Designing a minibinder for a Streptomyces Knr4/Smi1-like protein

The target is a Knr4/Smi1-like domain-containing protein from Streptomyces, possibly just one domain of it.

Target sequence: MYKELITRYAGGVDIAFSAPVTEGALSEAAKALGHPVPHDLASVLRESDGIVGEYGYHLVSPLETIVQRNLELRSSYSELYMAFDQLLFFSDITGNGDLFGTVLVPGQFHQVFFWDHESDSRRWAAPSIAEFMERWLTGVIEEQLDC

Starting minibinder sequence: MSRRELVEEAARILRESDSVREAKSRLSAYGLNLFEGEDKYVVIDNDGNLVYETDEEDDEIHIERLRRRR

Structure prediction before any mutation:
Amino acid sequence: MYKELITRYAGGVDIAFSAPVTEGALSEAAKALGHPVPHDLASVLRESDGIVGEYGYHLVSPLETIVQRNLELRSSYSELYMAFDQLLFFSDITGNGDLFGTVLVPGQFHQVFFWDHESDSRRWAAPSIAEFMERWLTGVIEEQLDC
Amino acid sequence: MSRRELVEEAARILRESDSVREAKSRLSAYGLNLFEGEDKYVVIDNDGNLVYETDEEDDEIHIERLRRRR
């Protein structure tokens, strides 16, 4: 269902899909992350292992990239950044180092937050991953975040 | 510091800070992270536990103040 929605909202923008992730891959990712892959993100990945947008950036990154990036951010020390353990970043679609992620709070991990890598601001972007993708593809999210 | 004391300190920081930047800096001294939600500010510790969130009714004026003074 996500592929149909994304194709509809893309409106002629090039979007590329990949083969679905396996349940084994999701299980290994959860083991590596130390928590489950959030249900809504896993549902997207079960339809396509990543969704490529303009200029090769990812509306949703491949599962392996999600795991690798988040483990790197969570283990990296920076005096300039708050901790990253409470987020799971899944998109680099802006192309400038900023990221979108789900917040890892029980009952909240469908909410999408925008991380501005320059200021370390963490701002609510969408009530779900599906809504994030719609808002991005229709230009709403850039106006909402003033980016 | 006890859990209760941490919650009280987070609430105080959000009420007293003049900007989001100031609030972030003061919260970080306690291992706390500021998230700007749809209609509220949310404070989450380094382990992902919710510590404090602003109340819709009492904090609308404070939320507006902080947003204006980023």

All structures and outcomes here are computed rather than measured, with each replacement judged by how a structure prediction rates the interface.

Candidate 1. The starting design has no reliable predicted position on the target, so its residues have no contacts that can be trusted. What happens with Phe35Val, which shrinks an aromatic side chain in the binder's first strand? Result: The candidate ranks lower, and the starting design stays. The binder's placement is still uncertain, so the loss of hydrophobic surface is only a possible explanation.

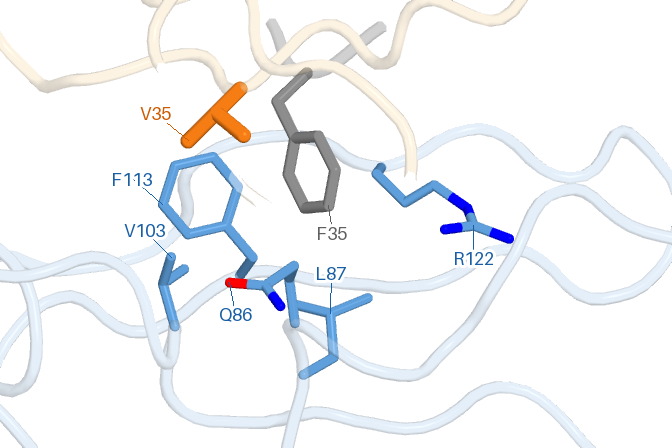
Phe35Val near target Leu87, Phe113 and Arg122, with the old side chain in gray, the new one in orange and the target's residues in blue. In every panel, a dashed line is a polar contact in that particular model; the text follows the consensus of the predictions, so the two can differ.

Candidate 2. Binder Asn46 lies in a loop and has no known partner on the target. How does Asn46Arg, which brings in a long, positively charged side chain, compare with the starting design? Result: Computed binding is essentially unchanged, and the replacement is not kept. The prediction still cannot settle where the binder sits.

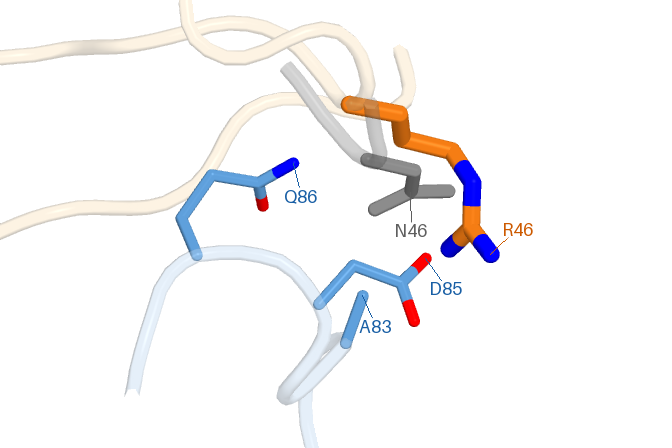
Asn46Arg with target Ala83, Asp85 and Gln86.

Candidate 3. Binder Gly37, also without established contacts, sits in the loop just after the first strand. What does giving it a branched side chain, Gly37Val, do? Result: This candidate comes out behind the starting design in the prediction and is dropped. There is no dependable complex to explain why. Glycine can adopt backbone angles that valine cannot, and the loop may need that freedom.

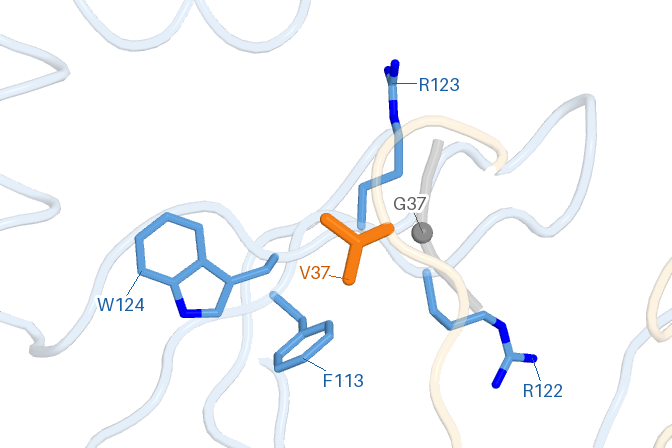
Gly37Val in superimposed models, with target Phe113, Arg122, Arg123 and Trp124.

Candidate 4. Arg70 is the binder's last residue and has no defined contact. What follows when Arg70Met swaps its charged side chain for a flexible, nonpolar one? Result: The candidate ranks about level with the starting design, which is retained. Neither version finds a convincing place on the target.

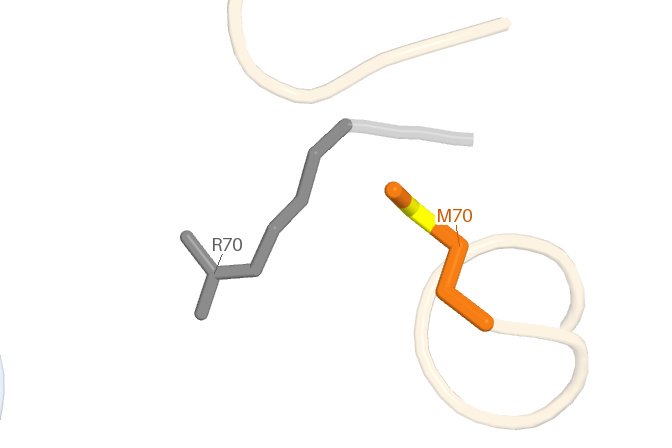
Arg70Met in superimposed models, with no target residue near enough to show.

Candidate 5. Glu36 belongs to the binder's first strand, and its partners are likewise unknown. How does the design respond to Glu36Tyr, an aromatic ring in place of a negative charge? Result: The replacement is predicted to impair binding and is set aside. The charge may be useful or the ring too bulky, but with the placement unresolved, contacts cannot decide the matter.

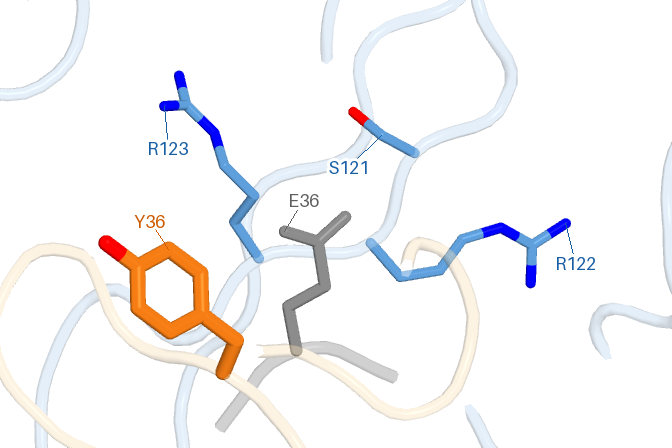
Glu36Tyr beside target Ser121, Arg122 and Arg123.

Candidate 6. Binder Glu38, in the loop after the first strand, has no trustworthy contacts either. What is the effect of Glu38Pro, which removes a charge and constrains the backbone? Result: Computed binding goes up, and this becomes the best design so far. The binder now has a credible position on the target, with Pro38 resting against target Trp124. Proline rings often pack well on aromatic side chains, and the stiffer loop may also help line up the strand before it.

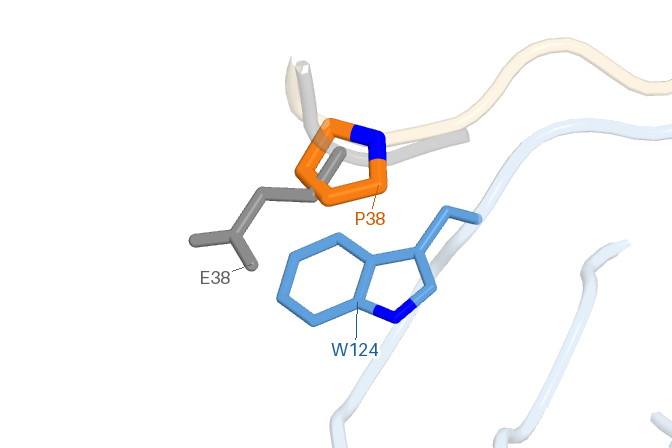
Glu38Pro next to target Trp124.

Candidate 7. In the design carrying Pro38, binder Leu34 lies in the first strand and only grazes target Met82 and Arg122. What does a proline do here, as Leu34Pro? Result: The candidate ranks far lower and is discarded, and the binder loses its defined position. Leucine's light contacts seem too small to account for that. More likely, proline distorts the strand, since it has a restricted backbone and no amide hydrogen to donate.

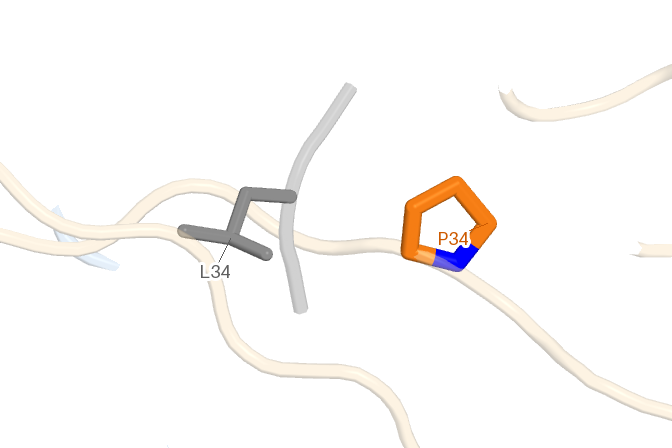
Leu34Pro, with no target residue within drawing range.

Candidate 8. Binder Pro38 leans on target Trp124. How does Pro38Leu, which offers a larger and more flexible hydrophobic side chain, fare? Result: Computed binding goes down sharply, so Pro38 stays. With leucine, as with the original glutamate, the binder cannot be placed reliably. Hydrophobicity alone is apparently not enough, which suggests that proline's ring shape or its hold on the backbone is what counts.

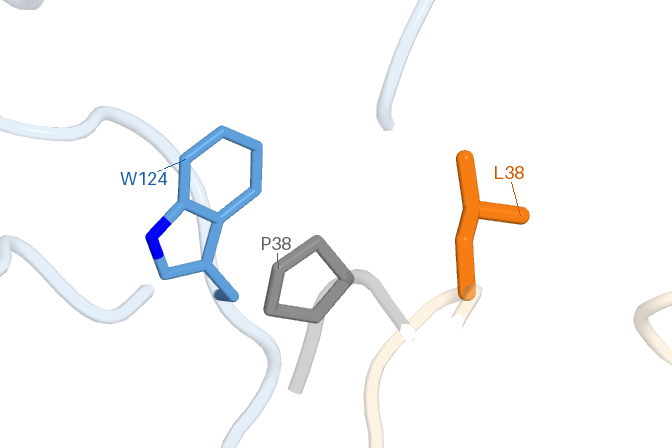
Pro38Leu overlaid on the earlier design's complex, beside target Trp124.

Candidate 9. In the best design so far, binder Glu36 forms backbone-to-backbone hydrogen bonds with target Arg122 and Trp124, pairing one strand with another, and it lies against target Arg123. What happens when Glu36Arg reverses its charge? Result: The candidate comes out behind in the prediction and is not kept. Its position on the target becomes uncertain. Tyrosine also ranked lower here, so a reasonable inference is that glutamate's negative charge suits this arginine-rich stretch of the target.

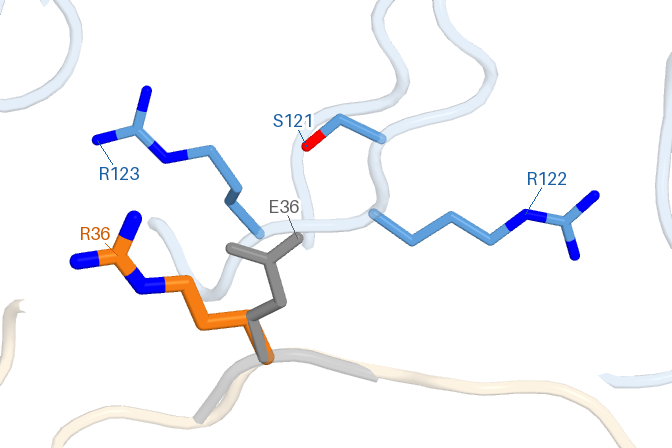
Glu36Arg with target Ser121, Arg122 and Arg123.

Candidate 10. Binder Glu56 sits in a loop and makes no consistent contact with the target. What comes of Glu56Tyr? Result: The replacement is predicted to improve binding, and it joins Pro38 in the best design so far. Tyr56 has no lasting target contact either, but the binder shifts. Its Ile44 moves from target Val105 to Gln86, and its Arg69 gains a salt bridge with target Glu118. Binder Arg70 no longer sits near the like-charged target Arg123, while binder Lys24 loses a hydrogen bond to the backbone of target Ser119. The benefit appears indirect, and the contacts do not show how tyrosine causes it.

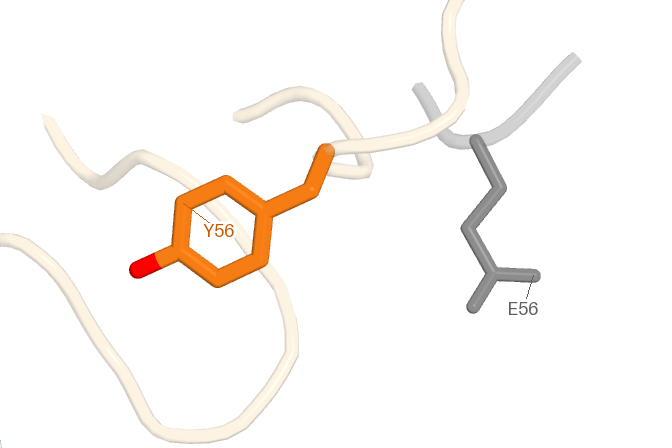
Glu56Tyr in superimposed models, with no target residue close enough to draw.

Candidate 11. With Tyr56 in place, binder Glu36 still pairs with the backbone of target Arg122 and Trp124 and packs against Arg123. How does Glu36Arg do in this background? Result: It again ranks lower, and Glu36 is retained. This time the complex can be read. Arg36 keeps the backbone bonds and the packing, but it brings a positive charge close to target Arg123. The binder shifts, its Lys24 gaining hydrogen bonds to the backbone of target Ser119 and Asp120, while its Ile44 and Asn46 leave target Gln86 and its Phe35 reaches that residue. Repulsion probably adds to the cost of losing glutamate.

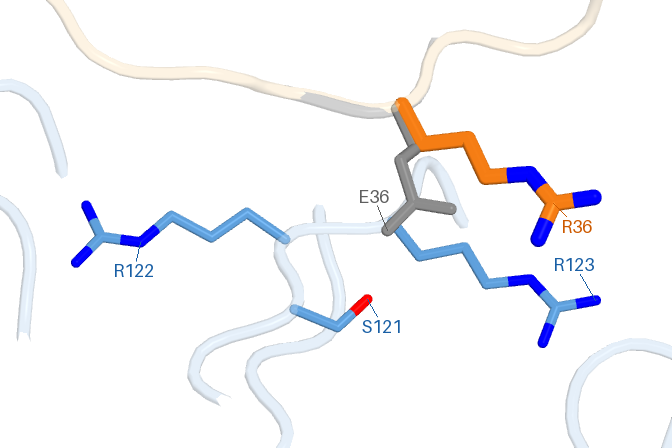
Glu36Arg in the Tyr56 design, with target Ser121, Arg122 and Arg123.

Candidate 12. Binder Glu36 holds the same place along target Arg122, Arg123 and Trp124. What about Glu36Val, which introduces a small, uncharged residue common in strands? Result: Computed binding goes down steeply, the binder no longer settles in a reliable position, and the candidate is dropped. Being suited to a strand evidently does not suffice. Tyrosine, arginine and valine all lack glutamate's carboxylate, which points to a preference for an acidic side chain beside target Arg123.

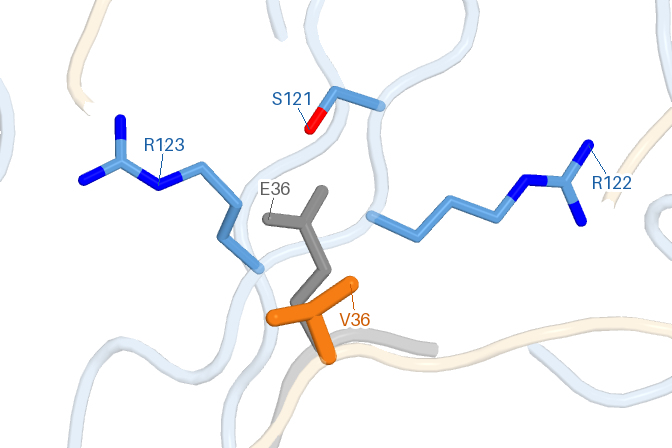
Glu36Val alongside target Ser121, Arg122 and Arg123.

Candidate 13. Binder Asp45, in the second strand, just brushes target Gln86. What does the charge reversal Asp45Lys bring? Result: The candidate falls behind the best design so far in the prediction, so Asp45 stays. Lys45 does make a backbone hydrogen bond to target Gln86, which leaves the decline unexplained by contacts. One extra hydrogen bond need not mean a better design.

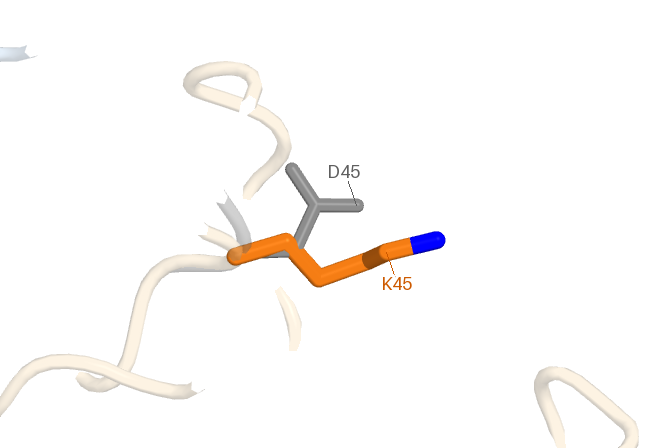
Asp45Lys, with no target residue near enough to be included.

Candidate 14. In the binder's tail, Arg68 packs against target Glu142 and Asp146 and forms a salt bridge with Glu142. What happens when Arg68Ala cuts it back to a methyl group? Result: The ranking hardly moves, and the replacement is not carried forward. Ala68 makes only glancing contact with target Leu145 and Asp146. The lost salt bridge apparently contributes little, as is common for charge pairs exposed to water.

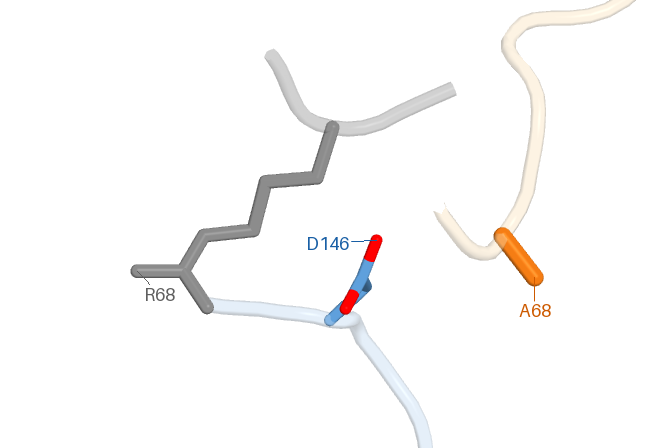
Arg68Ala in superimposed models, near target Asp146.

Candidate 15. The next binder residue, Arg69, lies against target Glu118 and forms a salt bridge with it. How does Arg69Gln, polar but neutral, compare? Result: Computed binding holds about steady, and the best design so far is unchanged. Gln69 has no persistent target contact, while binder Lys24 picks up hydrogen bonds to the backbone of target Ser119 and Asp120. Either these compensate, or this salt bridge also matters little.

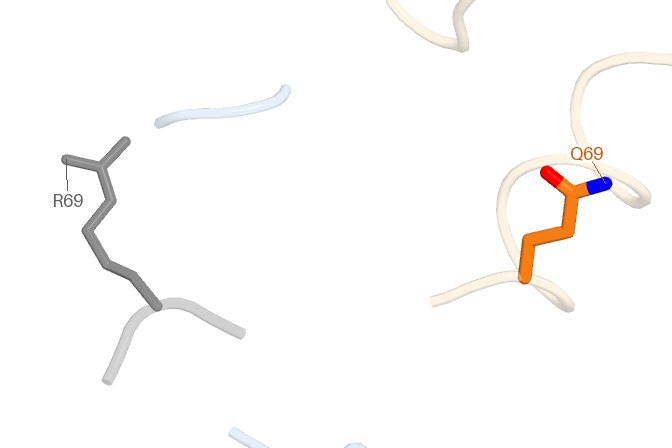
Arg69Gln in superimposed models, with no target residue in drawing range.

Candidate 16. Ile44, in the binder's second strand, packs against target Gln86. What is the effect of making it small and polar with Ile44Ser? Result: The replacement is predicted to impair binding severely and is discarded. No dependable complex remains. Isoleucine's branched, nonpolar side chain probably both covers this part of the target and supports the binder's own sheet, and serine is poorly suited to either job.

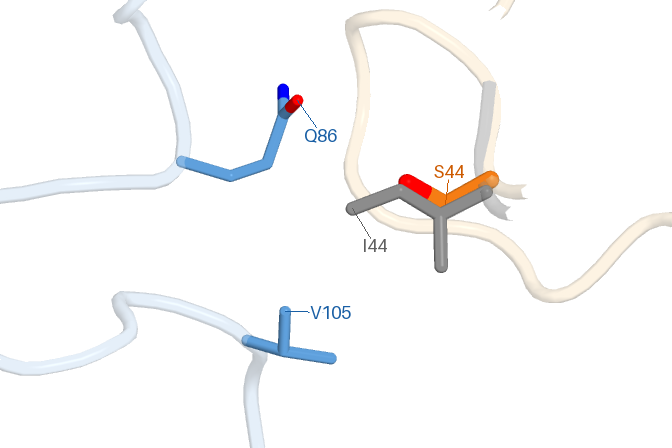
Ile44Ser with target Gln86 and Val105.

Candidate 17. Lys24, on the binder's second helix, packs against target Met82 and Asp120 and makes a salt bridge with Asp120. What does shortening it with Lys24Ala do? Result: The candidate ranks far higher and becomes the best design so far, now carrying Ala24, Pro38 and Tyr56. Ala24 still touches both target residues, without the salt bridge. Binder Val20 now meets target Ser121, binder Ser28 meets target Met82, and binder Glu36 gains a hydrogen bond to Ser121. Binder Arg69 gives up its salt bridge with target Glu118. The long lysine probably held the helix away from the surface, whereas compact, helix-favoring alanine lets it settle.

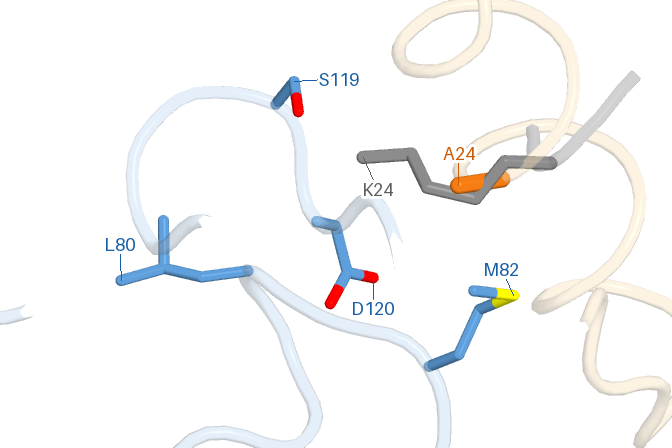
Lys24Ala among target Leu80, Met82, Ser119 and Asp120.

Candidate 18. In the design with Ala24, the binder's terminal Arg70 has no regular contact with the target. What follows from Arg70Lys, which keeps the charge but changes the group that carries it? Result: The two designs come out about even in the prediction, and Arg70 stays. Lys70 finds no steady partner either, and binder Arg68 loses its packing against target Thr94. Methionine also made little difference here, so this position seems tolerant.

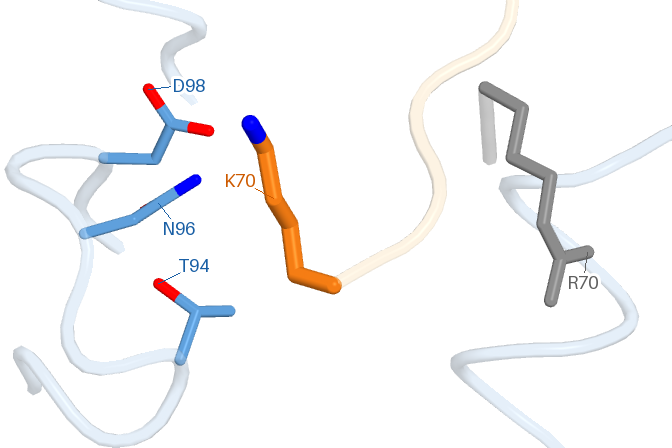
Arg70Lys in superimposed models, with target Thr94, Asn96 and Asp98.

Candidate 19. Asn33, in the binder's first strand, makes a hydrogen bond to the backbone of target Ala83. How does Asn33Phe, a large nonpolar ring in place of a small amide, fare? Result: Computed binding goes down by a wide margin, and Asn33 is kept. Phe33 packs against target Met82 and Ala83, but the hydrogen bond is gone. Binder Ala24 also loses touch with target Asp120, binder Ser28 with Met82, and binder Arg67 with Asp146. The ring likely crowds the interface and pushes the neighboring helix away.

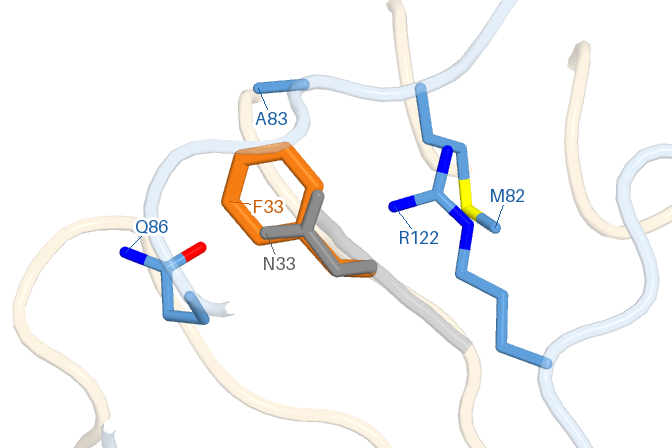
Asn33Phe with target Met82, Ala83, Gln86 and Arg122.

The best design overall is candidate 17, which combines Lys24Ala, Glu38Pro and Glu56Tyr. It ranks far higher than the starting design and has a confidently predicted interface.

Final minibinder sequence: MSRRELVEEAARILRESDSVREAASRLSAYGLNLFEGPDKYVVIDNDGNLVYETDYEDDEIHIERLRRRR

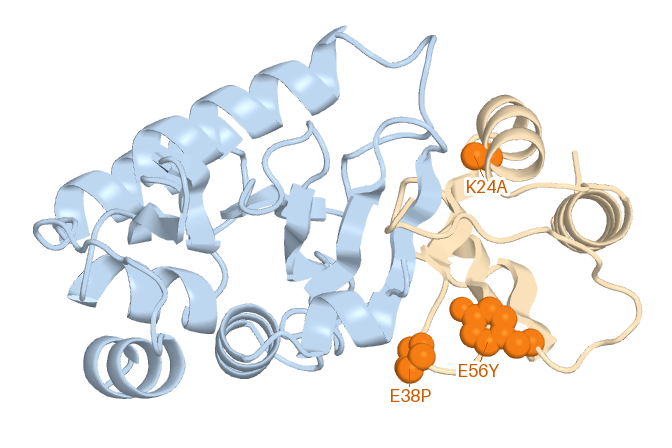
The whole final complex, with the target in pale blue, the binder in pale orange and the side chains that differ from the start as orange spheres.

The predictions favor a binder that lays a strand along target Arg122 to Trp124. Binder position 36 makes the backbone pairing and does best as glutamate, which lies against target Arg123 and hydrogen-bonds to Ser121. Binder Phe35 supplies an aromatic ring against target Leu87, Phe113 and Arg122, and Leu34 covers Met82. At the ends of this stretch, the preferred residues are a small polar Asn33, bonding to the backbone of target Ala83, and a rigid Pro38 against target Trp124. Glycine is favored over valine at 37, though that comparison comes from a design with uncertain placement.

The binder's second helix seems to need a close approach to target Met82 and Ser119 to Ser121. Alanine at 24 allows this, with Val20 and Ser28 packing on either side and Arg21 hydrogen-bonding to the backbone of target Leu80. In the second strand, the predictions favor a branched hydrophobic residue at 44 against target Gln86, and aspartate over lysine at 45. Tyr56 helps for reasons the contacts leave open. The binder's tail reaches target Thr94, Phe114, Arg123, Asp146 and Cys147, yet the single replacements at 68, 69 and 70 make little predicted difference.

The choices to avoid, according to these predictions, are proline within the first strand at 34, a bulky ring at 33, a small polar residue at 44, and the loss of either Glu36 or Pro38. They also weigh against a long lysine at 24, where a close fit appears to be worth more than a salt bridge.